A tryptophan flanked by a proline sits in a loop of this binding site, near the edge of a beta strand, a short helical stretch and several arginines. The target is biotin--[biotin carboxyl-carrier protein] ligase from Burkholderiales, possibly a single domain of it, and the binder is a 90-residue minibinder. Every structure and every effect on binding described here is computed, not measured.

Target sequence: MNTSSAFTLPSPRDMMAELRTRLPHFPQIRWVDSTESTNADLLALARQESGPRVRPWLLGAHLQSRGRGRAGRTWENSIGANLMFSCAFDIFLPTRQLPTLSPLSGLATTEALRQFVEPALRNRLAMKWPNDVLWDQAKLSGILVEATRASAAPSSSDHHVVIIGVGLNLREAATLSQNTQRAIADWSNIAEHSQQASLARCSDIVAKVAQSLYLSLNHVTAQGFADLPNRYAQVDALIGQQVHIIDNGQVLHTGIVTGINTSGQLLLRHPDGSERAVTVGEVSVRAQR

Starting binder: MKKYKLTIEIDYGGGNVFSFFEQSPLDRDELIEEAKEIFKEIAEYFGDEYLASVVIADDDDEDDYEYFRYRITKDEDGEDNYKVTELEDD

The predicted pose of the binder on its target:
Amino acid sequence: MNTSSAFTLPSPRDMMAELRTRLPHFPQIRWVDSTESTNADLLALARQESGPRVRPWLLGAHLQSRGRGRAGRTWENSIGANLMFSCAFDIFLPTRQLPTLSPLSGLATTEALRQFVEPALRNRLAMKWPNDVLWDQAKLSGILVEATRASAAPSSSDHHVVIIGVGLNLREAATLSQNTQRAIADWSNIAEHSQQASLARCSDIVAKVAQSLYLSLNHVTAQGFADLPNRYAQVDALIGQQVHIIDNGQVLHTGIVTGINTSGQLLLRHPDGSERAVTVGEVSVRAQR
Amino acid sequence: MKKYKLTIEIDYGGGNVFSFFEQSPLDRDELIEEAKEIFKEIAEYFGDEYLASVVIADDDDEDDYEYFRYRITKDEDGEDNYKVTELEDD
Repeated sequence: MNTSSAFTLPSPRDMMAELRTRLPHFPQIRWVDSTESTNADLLALARQESGPRVRPWLLGAHLQSRGRGRAGRTWENSIGANLMFSCAFDIFLPTRQLPTLSPLSGLATTEALRQFVEPALRNRLAMKWPNDVLWDQAKLSGILVEATRASAAPSSSDHHVVIIGVGLNLREAATLSQNTQRAIADWSNIAEHSQQASLARCSDIVAKVAQSLYLSLNHVTAQGFADLPNRYAQVDALIGQQVHIIDNGQVLHTGIVTGINTSGQLLLRHPDGSERAVTVGEVSVRAQR
Repeated sequence: MKKYKLTIEIDYGGGNVFSFFEQSPLDRDELIEEAKEIFKEIAEYFGDEYLASVVIADDDDEDDYEYFRYRITKDEDGEDNYKVTELEDD
């Protein structure tokens, strides 16, 4: 299978120009060579008293460092190996509903990415609750959702700024798998099987994901979350699988994943036939490679 | 005016998380109390207990931070439907 390098990351200037054409309803689109965190940058901008007020915003970077102590640290990835960006959206939802946006954002991202592969391959792109996108059970992308109250809004307001960060591996997954002790996939793995994926430009991928996030947030603001479980079931990597709920190395219980509920909680069918949401915060659910 | 950075993480099972970030000229204790109100609002939606954590730091000195863990449970005797109890690590 011949693959072009259409998904090669262009210069930040070219990326911005392409994205502005594809996302005309985003009044601010920036792409930089390097920053610590695109999520942190958009959060800081959203909280500036004198900053711009009209959203949505998009900020991407060719390279992100994570955490403190940047000096003397080698970059975790090569320039051009990862596609990393954040979007900021105004959202008008009660604070209690904001945590559901994490699995929603992963769902919207997965749906967008599936548009770049042939229908027969789409089931290999799946969502691992609550925020990982997988190709063939290996992590392709991670999603991070953060929020703050809109600037100057009273604490009882439903007006928030939600920052959704997306990281997607473009190449060098074998190096990342070695360093992180987990199975990592990249877009080049997909392009080996999919001509559509091999022809996707980075700006096409970013624009499709950003638009899918925007439409999904608008949908839940207008219509609520009633259709979330059915939508999520179409991309759910865990549905039908037996999983363990583990805390401090001990299995607390085991069940078969039946999906998520309208709050975005993972649902398990227990051996007694009952279906219960996973509610304990110290427990993690992990899928095998 | 002194500012604090507060990050709230809500773990609703499976090891992941929604982060809610707050920055305010409120004093440290008032900001933590506002975080607890957020925890109760989220509990109303979940309808069950969960765990949450707070990282709070002076905006000017991010290396000197405090970390707290909380359990949110139903409070059948109180004014609110839920109460927030600090957990001890170890």

Each candidate is built from the working design and compared with it, replacing it only if predicted binding is stronger. Mutations are always in the binder.

What happens with Y to L at position 12, in the first strand? Predicted binding is stronger, and this becomes the working design. Y12 hydrogen-bonds to the backbone of target P99 and leans against W129, whereas L12 simply rests on P99. A compact nonpolar side chain may fit here better, though the contacts alone do not show why.

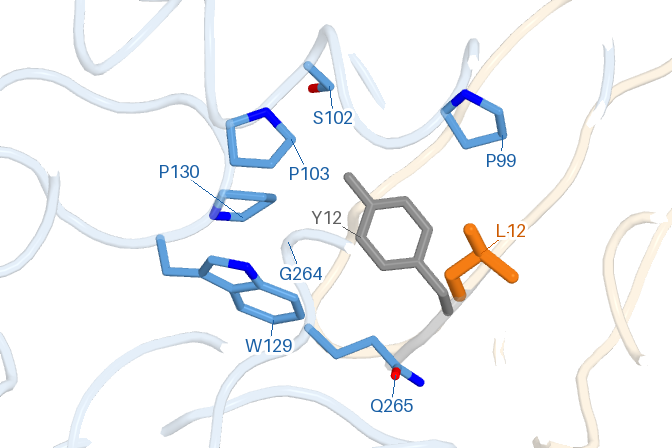
Y to L at position 12 near target P99, W129 and P130, with the old side chain gray, the new one orange and target residues blue. Only one of the repeated predictions is pictured each time, with dashes for its possible hydrogen bonds; only those that persist from model to model count as bonds in the text.

How about F to A at position 46, in the first helix? Predicted binding is about the same. F46 lies against target S263 and Q265, which alanine hardly reaches, so the ring appears to contribute little.

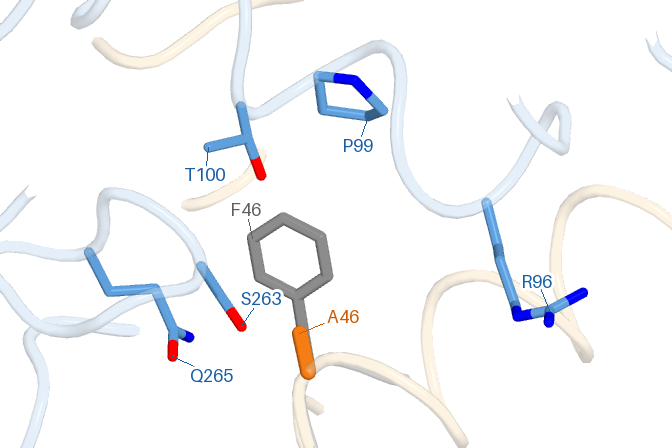
F to A at position 46, near target P99, S263 and Q265.

What follows from F to K at position 18, in the second strand, with F to T at position 46? Predicted binding is far weaker. F18 sits among target L98, P99, V145 and A147; lysine keeps only L98 and P99, and the binder's F20 and F21 also lose contacts. T46 scarcely meets the target, but the same was true of alanine, so the likelier cause is a charge placed in the nonpolar patch.

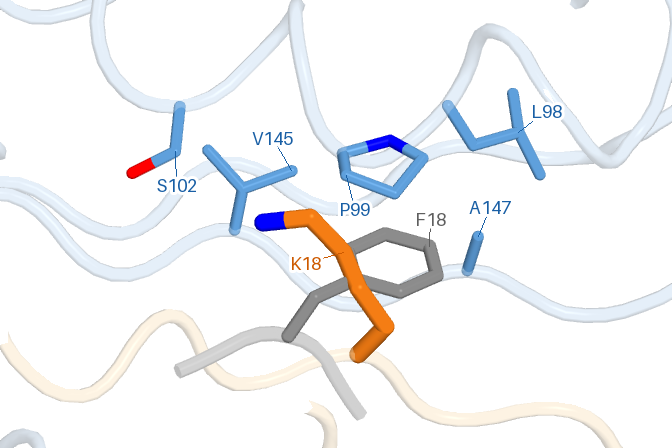
F to K at position 18, among target L98, P99, V145 and A147.

Does anything change with S to N at position 19 and Y to F at position 45? Predicted binding holds level. In the second strand, N19 keeps the backbone pairing with target A147 and adds a hydrogen bond to E146. In the helix, F45 loses tyrosine's hydrogen bond to Q97 but still touches R96 and Q97, and now S263.

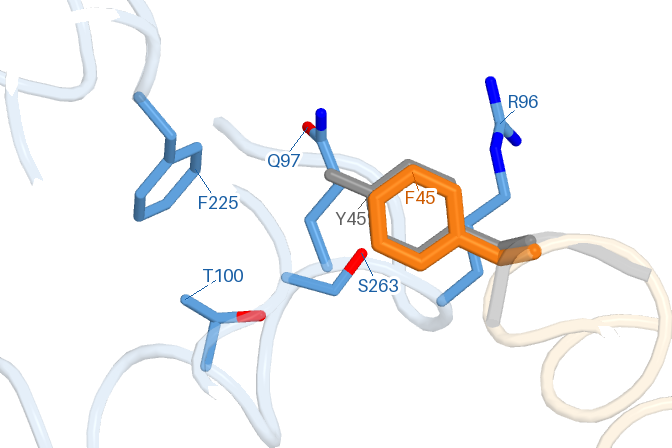
Y to F at position 45, beside target R96, Q97 and S263.

And Y to D at position 45? Again, predicted binding is essentially unchanged. Aspartate gives up target Q97 for a salt bridge with R96 and a backbone hydrogen bond to S263, perhaps an even trade.

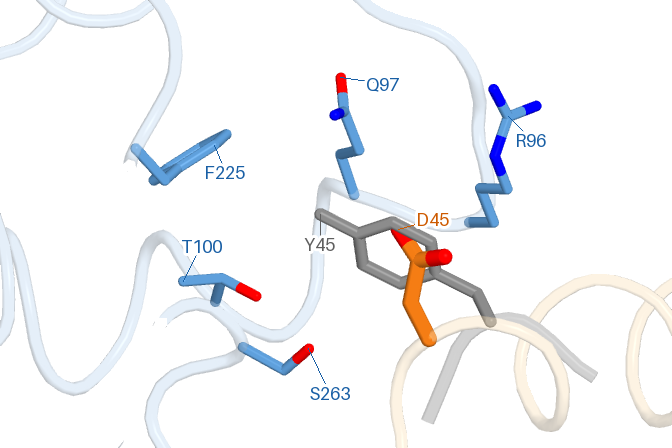
Y to D at position 45, beside target R96, Q97 and S263.

What comes of F to H at position 21 with Q to D at position 23? The pair makes predicted binding stronger and is carried forward. H21, in the second strand, retains phenylalanine's contact with target L43 and its backbone bonds to A147 and T148, while adding a hydrogen bond to E146. In the following loop, D23 turns a hydrogen bond with R47 into a salt bridge. Both suit these charged neighbours, and their contributions cannot be separated.

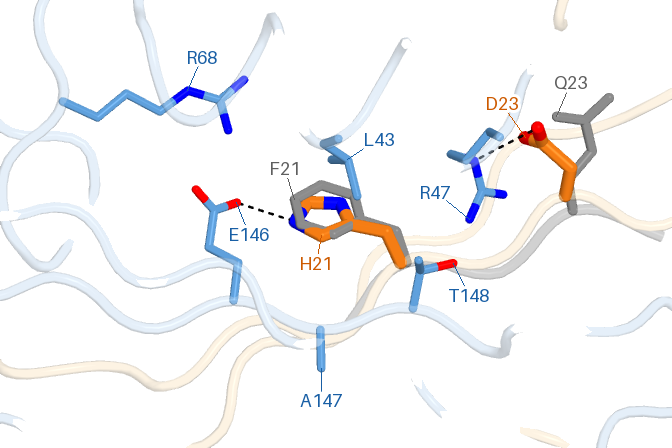
F to H at position 21 and Q to D at position 23, near target L43, R47 and E146.

How does F to R at position 18 fare alongside E to D at position 41? Predicted binding becomes much weaker. R18 keeps target P99 and V145 but loses L98, E146 and A147. In the helix, D41 forms a salt bridge with R96, which glutamate only grazed, while the binder's K5 comes close to the like-charged R47. As with lysine, a charge at position 18 is the main suspect.

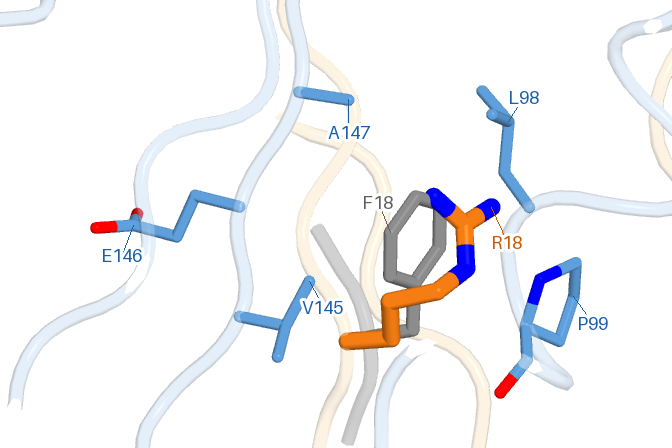
F to R at position 18, among target L98, P99, V145 and A147.

What about I to L at position 10, in the first strand, with F to W at position 46? This candidate has weaker predicted binding. L10 makes fuller contact with target P99 than isoleucine does, while W46 keeps Q265 and loses S263. Since alanine is tolerated at position 46, that loss is an unlikely explanation. Crowding is possible, but neither mutation is tested alone.

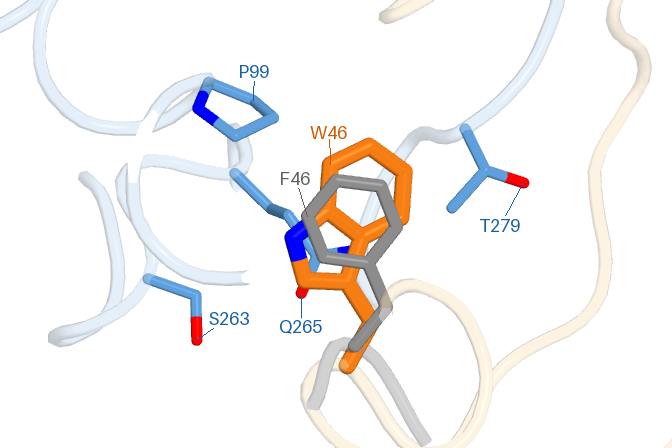
F to W at position 46, near target P99, S263 and Q265.

Where do S to E at position 19 and E to Y at position 41 lead? To weaker predicted binding. E19 preserves serine's backbone pairing but brings a negative charge beside target E146. Y41 gains a hydrogen bond to R96, while the binder's E34 loses its salt bridge with R149. Repulsion at position 19 is plausible, since neutral asparagine was tolerated there.

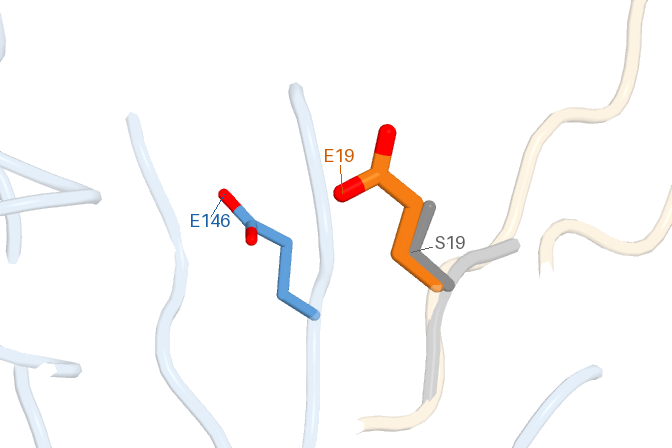
S to E at position 19, next to target E146.

What is the effect of G to N at position 14 with F to Y at position 20? Predicted binding is stronger, and both join the working design. Glycine, in the loop between the first two strands, only brushes the target; N14 hydrogen-bonds to the backbones of W129, V283 and G281. Y20, in the second strand, keeps the ring's contacts with L98, A147, T148 and H160 and adds hydrogen bonds to R149 and H160. Either set of new bonds could account for the gain.

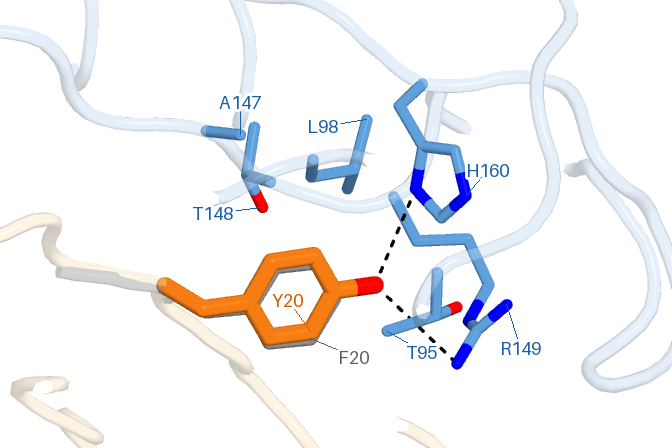
F to Y at position 20, near target L98, A147, R149 and H160.

What does G to F at position 47, just past the helix, do? It makes predicted binding weaker. Like glycine, the ring hardly touches target Q265, and the binder's N14 loses its backbone bond to G281. The loop may need glycine's flexibility.

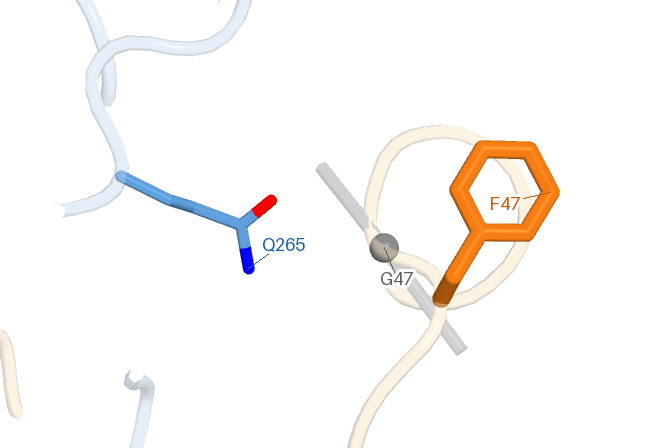
G to F at position 47, near target Q265.

How does F to A at position 46 behave in the current working design? Predicted binding shows no real change. Alanine gives up contact with target P99 and Q265, along with a backbone hydrogen bond to Q265, again suggesting that the ring is dispensable.

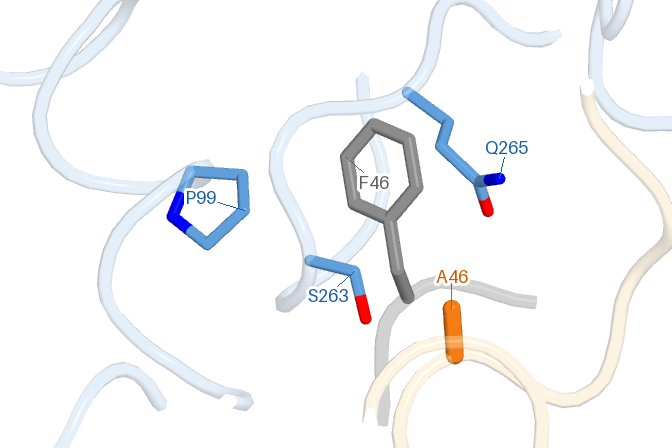
F to A at position 46, near target P99, S263 and Q265.

What results from Y to L at position 20, L to E at position 51 and V to I at position 54? Together they give stronger predicted binding, and all are kept. L20 touches only target A147, shedding tyrosine's other contacts and its hydrogen bonds. In the third strand, E51 lies against V280 as leucine did, and position 54 stays clear of the target. The contacts do not explain the gain, but tyrosine's hydrogen bonds seem unnecessary.

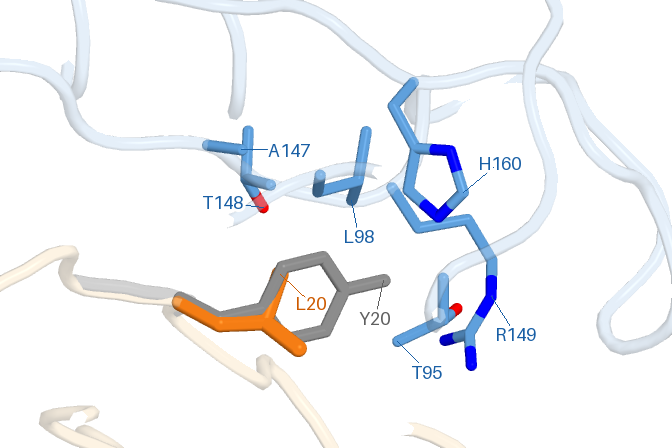
Y to L at position 20, near target L98, A147, R149 and H160.

What happens with F to R at position 18, H to K at position 21 and E to D at position 41? Predicted binding is far weaker. No reliable bound arrangement emerges, so the new contacts are unknown. Beforehand, F18 fills the nonpolar patch, H21 bonds to target E146, and E41 touches T95 and R96. The result fits the earlier losses with a charge at position 18, without isolating it.

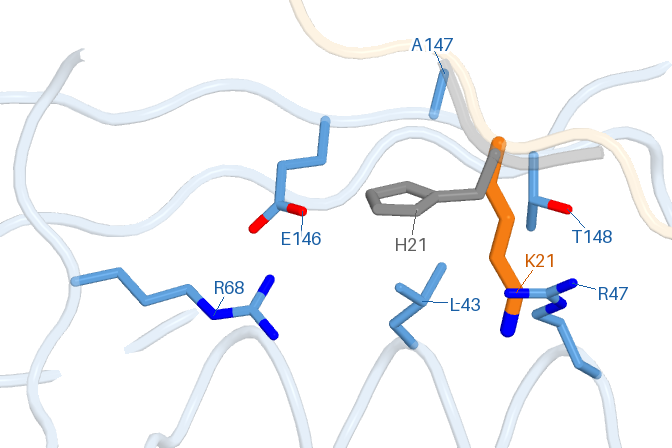
H to K at position 21, laid onto the earlier design's pose, near target L43, R47 and E146.

Does K to Y at position 5, in the first strand, matter? Predicted binding stays much as it was. Lysine has no lasting target contact, and tyrosine's new contact with R47 apparently adds little.

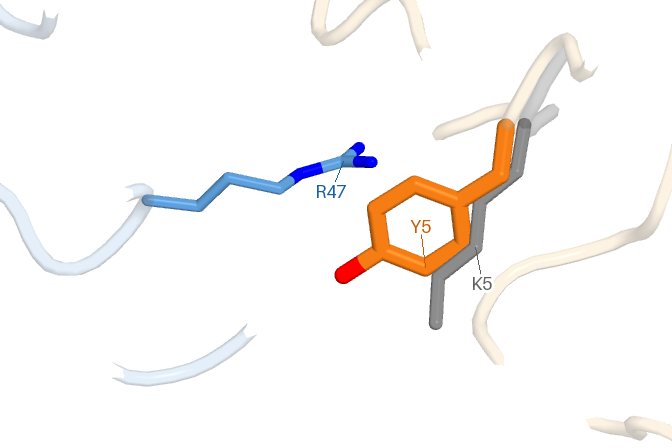
K to Y at position 5, beside target R47.

How about S to A at position 19 with V to I at position 55? Predicted binding hardly moves. A19 keeps the contact with target E146 and the bonds to V145 and A147, which run through the backbone and need no hydroxyl. Position 55, in the third strand, remains away from the target.

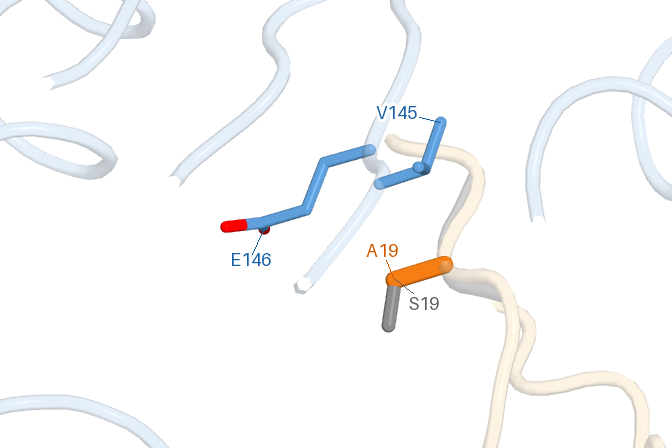
S to A at position 19, beside target V145 and E146.

And K to Y at position 5 with E to L at position 22, in the second strand? Predicted binding is about equal. Y5 again reaches target R47, while L22 loses glutamate's salt bridge with R149 and its backbone bond to R47. Since Y5 alone changes little, these bonds seem to count for little too.

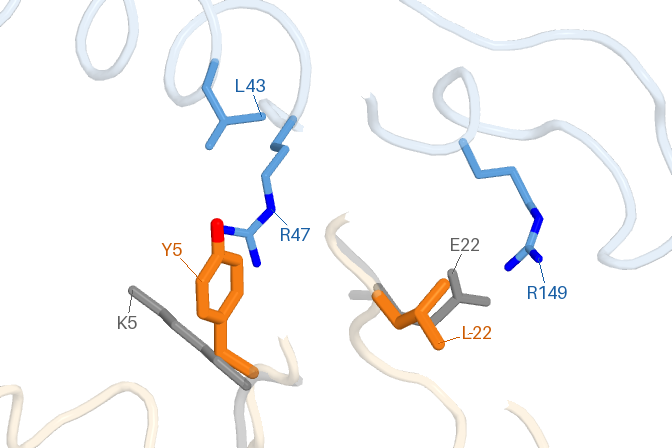
E to L at position 22 and K to Y at position 5, near target R47 and R149.

The best design overall carries L12, N14, L20, H21, D23, E51 and I54. Its modelled interface is confident, and its predicted binding is far stronger than that of the starting binder.

Final binder: MKKYKLTIEIDLGNGNVFSLHEDSPLDRDELIEEAKEIFKEIAEYFGDEYEASIVIADDDDEDDYEYFRYRITKDEDGEDNYKVTELEDD

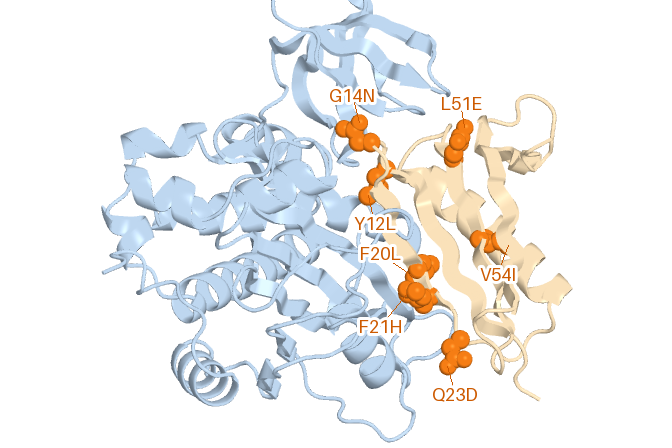
The final complex, with the target pale blue, the binder pale orange and the side chains that differ from the start shown as orange spheres.

What does this target want from a binder? The predictions favor a strand whose backbone, at positions 19 and 21, pairs with target residues V145 to T148, with phenylalanine at position 18 covering the nonpolar patch of L98, P99, V145 and A147. They prefer leucine to tyrosine at position 12. With support only from combined mutations, they also favor asparagine at 14 for the target backbone around W129, leucine at 20, histidine at 21 facing E146 and aspartate at 23 facing R47. Positions 5, 22 and 45 tolerate varied side chains, position 46 accepts alanine, and position 19 accepts small neutral residues.

The predictions argue most strongly against a positive charge at position 18, although it was only tried alongside other mutations. They also disfavor phenylalanine in place of G47 and, less certainly, a negative charge at position 19 or tryptophan at 46 combined with leucine at 10.